User: My target is a DUF1257 domain-containing protein from Cyanophyceae, and my binder is a nanobody. Where do they meet?

Target: MSHFQTLRSKLTDIELLKTCLRELGITVQTNTEVRGAGCQRIQADVVAVLEGGYDIGWSRNPNGSLDLVADLWGVASKHNIAELMSSINQKYMLNKTLTAIQQPGLQHARVQVMMQS

Starting nanobody: QVQLVESGGGLVQPGGSLRLSCAASGFTSSIKSAGWFRQDPGKEREFVAALSFILRSTAYADSVKGRFTISRDNAKNTLYLQMNNPKPEDTAVYYCARSTLIRPPERPEDYNYWGQGTQVTVSS

In silico complex, binder last:
């Protein structure tokens, strides 16, 4: 039987999520179905397409957060889901941090050096 | 940094078997997949086999399917290539490699770390 579950996540930036999945080498589809047991399917905004007939999806909530949608028992039967989710979260947090530290304050300091010559 | 050390190479007769090992050491937490490649002198490295640590999937070059098996001992951070029924055309230097990509890649450029190689010679 299907074990589709919906779990809240701390992820909020769906475009960043797609980038992170691609950088990890995971095939990404959008606005399509997550495969579960048998012929069961559920709609999601972003789908990580995996081998073995089970996918992981994410859907936006009205408050901007992303819910994870998957047949988690099915995914776990084929893959190391704990390491998969850890890898996705680590990549997401790293990329989010790198975006935040690229503020223009450092660029201003470099412009001052050029003007002093 | 990651260090990879191959072992188990040598001379084998056609129809016999040989098992290559590749031990990994160092900071390995970012590694998500692994593979074996082989190379004749003067040629580019040829894909042999790969596996994902996460997707639990494997890939093989057509020339070795059904004869070679890639596997991993997670407790020892060791990758294996079981070579059954080797043929003279399997003679090469065999390299192990590791990648940060989750899907098991087949291209050498998708691998971040490489061993120094071990010679396998299949006698005629």
């Amino acid at each position: 039987m299907s074990h589709f579950q919906t779990l809240r996540s701390k992820l909020t930036d769906i475009e960043l999520l797609k980038t992170c999945l691609r950088e990890l080498g995971i095939t990404v589809q959008t606005n399509t179905e997550v495969r579960g047991a048998g012929c069961q399917r559920i709609q999601a905004d972003v789908v990580a397409v995996l081998e073995g007939g089970y996918d992981i999806g994410w859907s936006r909530n009205p408050n901007g957060s992303l819910d994870l949608v998957a047949d988690l028992w099915g995914v776990a039967s084929k893959h190391n889901i704990a390491e998969l989710m850890s890898s996705i979260n680590q990549k997401y947090m790293l990329n989010k941090t790198l975006t935040a530290i690229q503020q223009p304050g450092l660029q201003h300091a470099r412009v001052q050096v050029m003007m002093q010559s | 940094q990651v260090q990879l050390v191959e072992s188990g190479g040598g001379l084998v007769q056609p129809g016999g078997s040989l098992r290559l090992s590749c031990a990994a050491s160092g900071f390995t937490s970012s590694i998500k997949s692994a593979g074996w490649f082989r190379q004749d002198p003067g040629k580019e490295r040829e894909f042999v086999a790969a596996l994902s640590f996460i997707l639990r999937s494997t890939a093989y070059a057509d020339s070795v399917k059904g004869r070679f098996t890639i596997s991993r001992d997670n407790a020892k951070n060791t990758l294996y290539l079981q070579m059954n029924n080797p043929k003279p055309e399997d003679t090469a230097v065999y390299y192990c490699a590791r990648s940060t990509l989750i899907r098991p890649p087949e291209r050498p450029e998708d691998y971040n770390y490489w061993g120094q190689g071990t010679q396998v010679t299949v006698s005629s």

Model: The site includes a helix end and loop at target E23 to I26, a loop at L50 and E51, and a mostly helical stretch from A76 to Q90. All structures and outcomes here are computed, with no experimental confirmation. Numbering is sequential along each chain, without an antibody scheme.

In the starting nanobody, our first baseline, K32 in CDR1 hydrogen-bonds to target S87. In CDR2, I54 lies against target E83 and L84, while L55 and R56 meet target H79. In CDR3, I102 rests on target L24 and I26, and R103 hydrogen-bonds to target G25, T27 and V49 and forms a salt bridge with E51.

User: Is this binder improved by I102P?

Model: It appears not; predicted binding is far worse. Besides its hydrophobic packing, binder I102 makes a backbone hydrogen bond with target L24. The mutant has no reliable pose, perhaps because proline lacks both a backbone NH and isoleucine's reach.

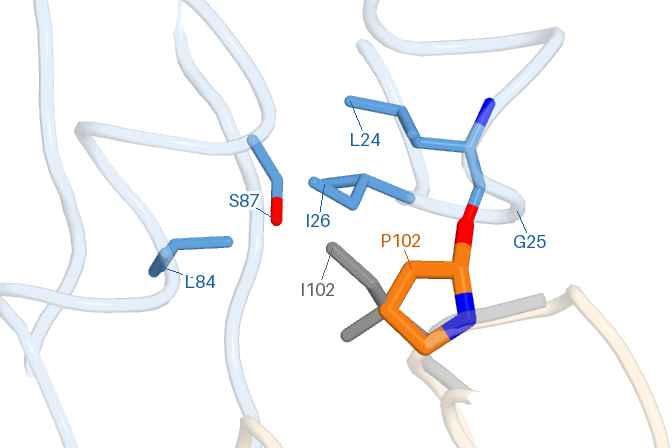
I102P is shown near target L24, I26 and L84, with the old side chain gray, the new one orange and target residues blue. In every panel, a dashed line is a polar contact in that particular model; the text follows the consensus of the predictions, so the two can differ.

User: True or false: L101G makes the nanobody a weaker binder.

Model: True, it is predicted to be much weaker. L101 in CDR3 only grazes target E23, L24 and G25, yet the mutant cannot be placed with confidence. Glycine may loosen the loop that presents binder I102.

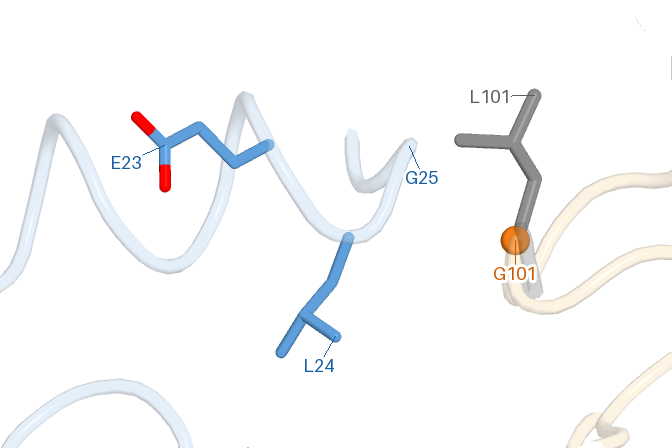
L101G is laid onto the earlier design's pose beside target E23, L24 and G25.

User: What happens to binding in the I54V mutant?

Model: It likely stays put, so isoleucine remains. Valine keeps the backbone hydrogen bond with target N80 and the packing against E83 and L84, suggesting that a smaller beta-branched side chain suffices.

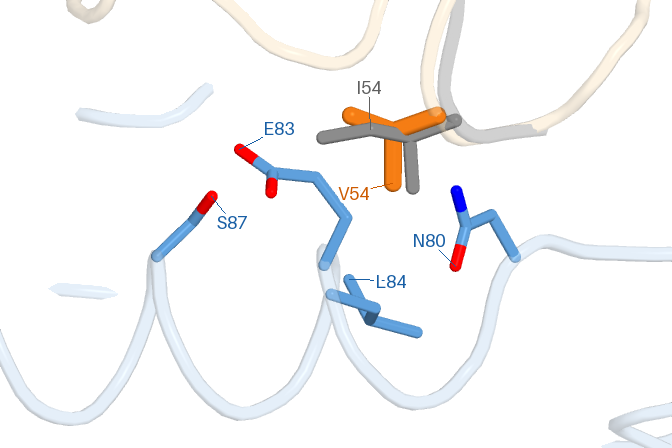
I54V is shown with target N80, E83, L84 and S87.

User: Does L55E bring about stronger binding than the baseline's?

Model: No, modelled binding weakens. Binder L55 leans on target H79 and hydrogen-bonds to it through the backbone, whereas the mutant has no dependable pose. A charged side chain may be a poor substitute for that nonpolar contact.

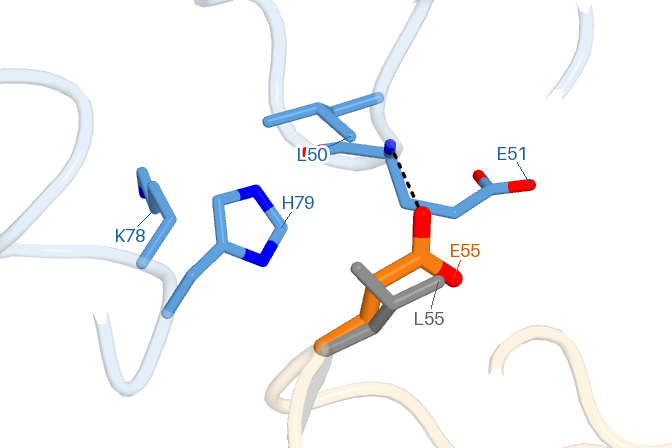
L55E is shown with target L50, E51, K78 and H79.

User: Is the nanobody a worse binder after S57T?

Model: No, it is predicted to bind better, and this mutant becomes the baseline. S57 in CDR2 has no lasting contact, but threonine packs against target E51, plausibly using its extra methyl group. Binder R56 also gains hydrogen bonds to the backbone of target A76, K78 and H79.

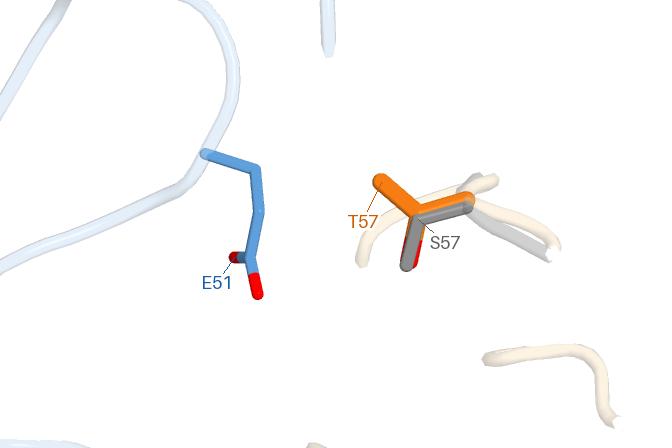
S57T is shown beside target E51.

User: Does L101P improve this binder?

Model: It appears not; computed binding worsens. The light touch on target E23 to G25 disappears. Binder I102 also loses its hydrogen bond with target L24, and binder R103 those with target T27 and V49, so proline probably distorts the loop.

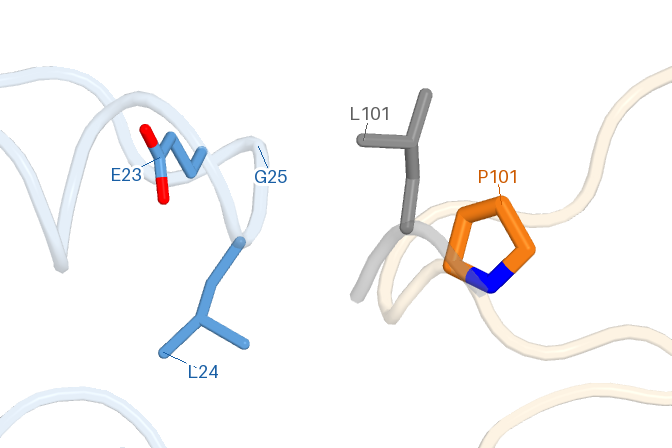
L101P is shown with target E23, L24 and G25.

User: True or false: I54L weakens binding.

Model: True, predicted binding falls. Leucine retains the contacts with target N80, E83 and L84, and binder L55 and I102 even gain packing against target L84. The contacts don't explain the loss, though with valine tolerated, beta branching may matter.

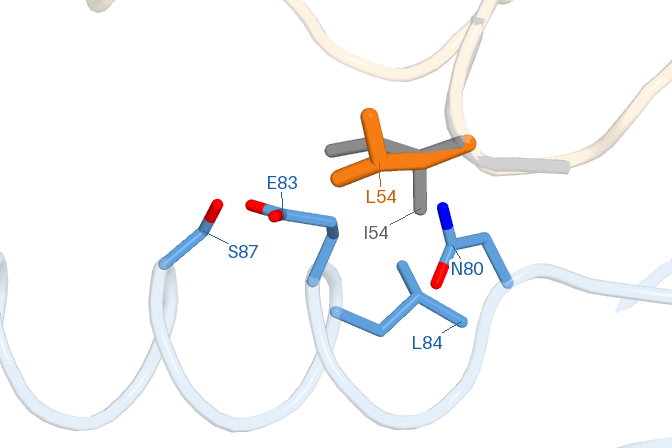
I54L is shown with target N80, E83, L84 and S87.

User: What happens to binding with R56W?

Model: It is expected to stay about level, so arginine remains. Tryptophan gives up the hydrogen bonds to target A76 and K78 but lies against G52 and K78, with a backbone hydrogen bond to H79. Binder L55 and R103 lose bonds to target H79 and T27, respectively. The new packing may offset these losses.

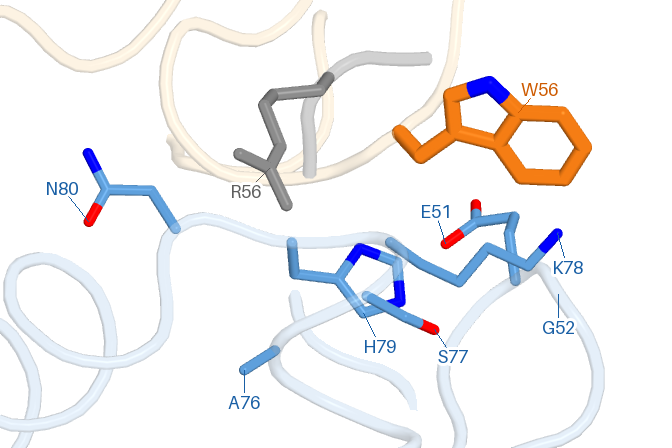
R56W is shown with target G52, A76, K78 and H79.

User: Does K32R give stronger binding than the baseline?

Model: Yes, stronger binding is predicted, and K32R joins S57T in the baseline. Arginine keeps lysine's hydrogen bond to target S87, also bonds to Q90, and packs against L24 and S87. Its longer side chain and broad guanidinium group seem suited to bridging these polar helix residues.

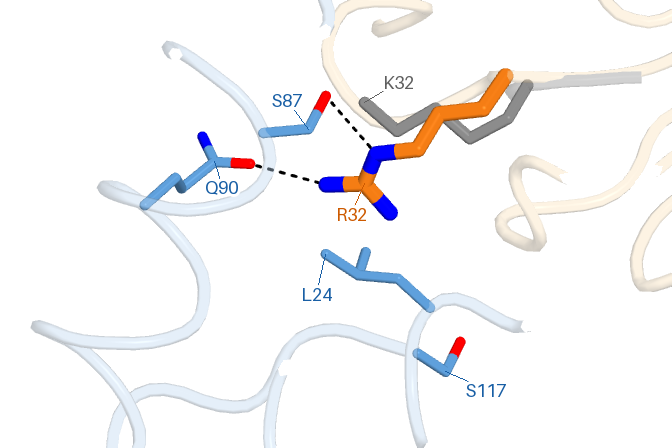
K32R is shown with target L24, S87 and Q90.

User: Is the binder worse than the baseline after R32A?

Model: Yes, it is modelled to bind far worse. Alanine loses the contacts with target L24, S87 and Q90, presumably being too short. Binder L55 also loses its hydrogen bond to target H79, and binder T57 its packing against target E51. New contact between binder S30 and target S87 apparently cannot compensate.

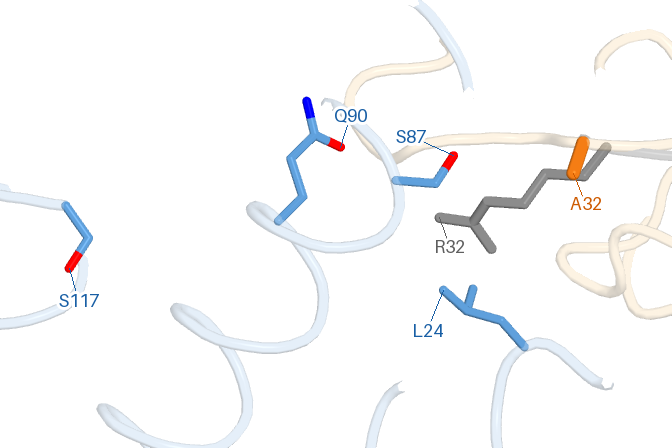
R32A is shown with target L24, S87 and Q90.

User: Is this binder improved by I54F?

Model: It appears not; predicted binding drops sharply. Isoleucine fits against target E83 and L84, but the mutant yields no trustworthy pose. The aromatic ring is probably too bulky where the two backbones come close.

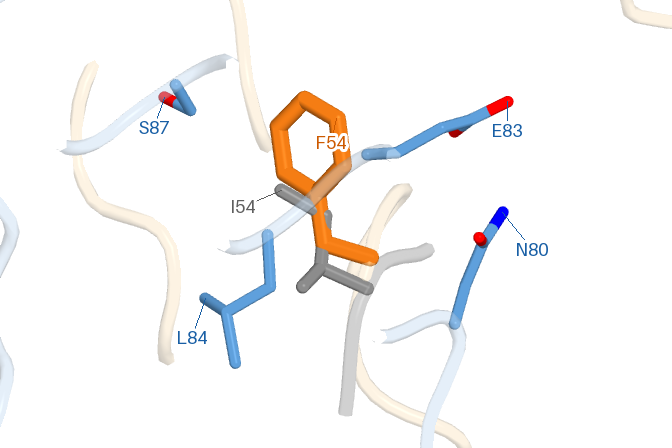
I54F is shown with target N80, E83, L84 and S87.

User: True or false: I54L weakens binding now that the baseline carries R32.

Model: True, and this time the predicted loss is large. Again the contacts with target N80, E83 and L84 persist, and binder L55 and I102 gain contact with target L84. That leaves the loss unexplained, although it fits a preference for beta branching.

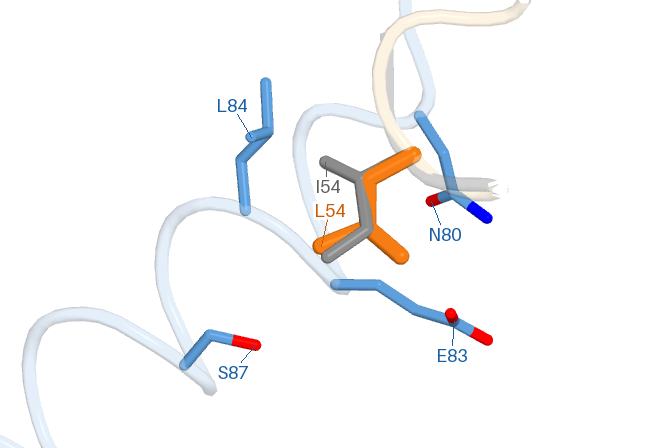
I54L is shown beside target N80, E83, L84 and S87.

User: What happens to binding in the T100P mutant?

Model: It likely holds steady, and the baseline keeps threonine. Either residue at this CDR3 position only brushes target L24, so little seems to be at stake.

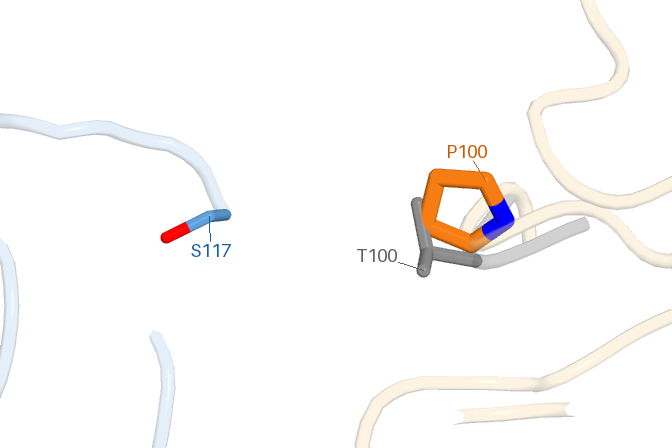
T100P is shown with target S117.

User: Does R56G bring about stronger binding?

Model: No, computed binding weakens. In this baseline, binder R56 rests against target H79, while glycine makes no consistent contact. Since tryptophan is tolerated in the earlier baseline, a sizeable side chain may matter more than charge.

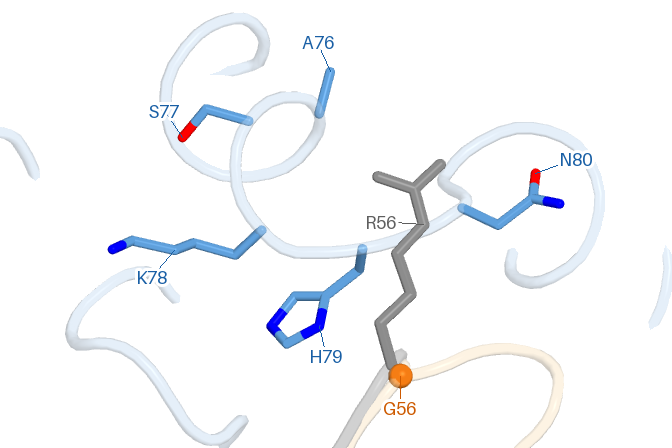
R56G is shown with target A76 to N80.

User: Is the nanobody a worse binder after N112T?

Model: No, it is predicted to bind about the same, and asparagine stays. Neither residue at this CDR3 position keeps contact with the target.

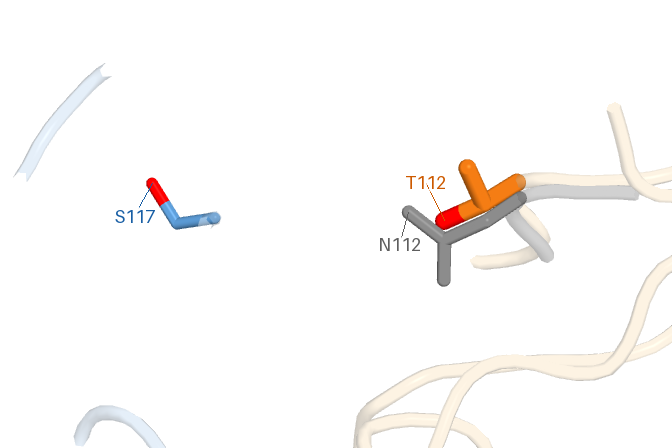
N112T is shown with target S117.

User: Does L55Q improve the binder?

Model: It appears not; modelled binding is much worse. Glutamine still touches target H79 but loses the backbone hydrogen bond. Binder R56 and T57 lose their packing against target H79 and E51, respectively, and binder R103 its bond to target G25. Together with L55E, this suggests that a nonpolar side chain here helps seat CDR2.

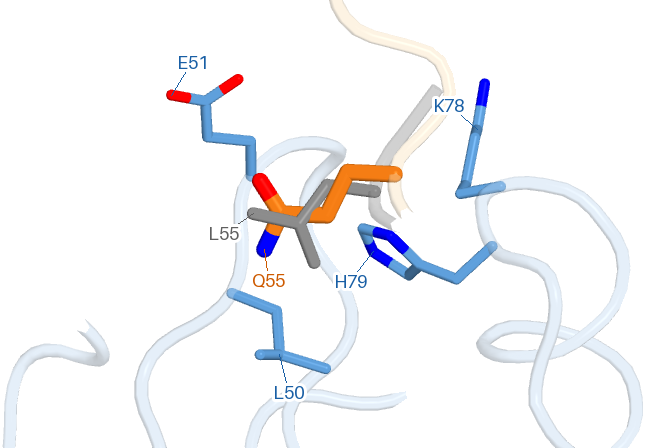
L55Q is shown with target L50, E51, K78 and H79.

User: Which design comes out best overall?

Model: The nanobody carrying K32R and S57T, which is predicted to bind far better than the start. Confidence in its modelled interface is moderate.

Final nanobody: QVQLVESGGGLVQPGGSLRLSCAASGFTSSIRSAGWFRQDPGKEREFVAALSFILRTTAYADSVKGRFTISRDNAKNTLYLQMNNPKPEDTAVYYCARSTLIRPPERPEDYNYWGQGTQVTVSS

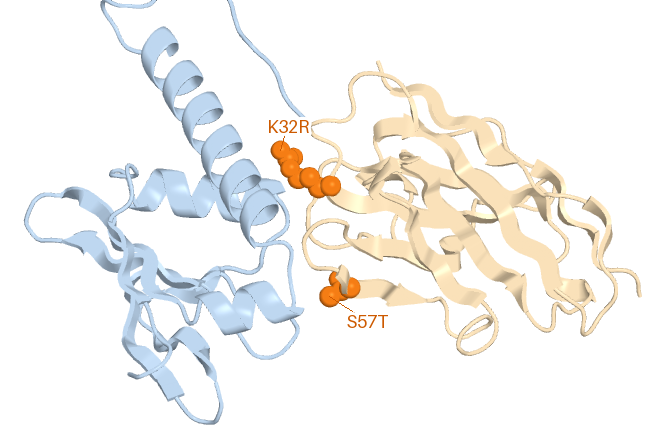
The final complex is shown with the target pale blue, the binder pale orange and the changed side chains, R32 and T57, as orange spheres.

User: What does this target want from a binder?

Model: The predictions favor contact from all three CDRs. In CDR1, they favor arginine at binder position 32, reaching target S87 and Q90.

In CDR2, they favor isoleucine or valine at 54 against target E83 and L84, with a backbone bond to N80. Alongside belong nonpolar leucine at 55 and a large residue such as arginine or tryptophan at 56, both near target H79, and threonine at 57 against target E51.

In CDR3, they favor hydrophobic L101 and I102 around target L24, with the backbone bond from binder I102 intact. Binder R103 hydrogen-bonds to target G25, though no mutant tests its importance, and binder positions 100 and 112 tolerate the mutations tried.

They disfavor alanine at binder position 32, leucine or phenylalanine at 54, polar glutamate or glutamine at 55, glycine at 56 or 101, and proline at 101 or 102.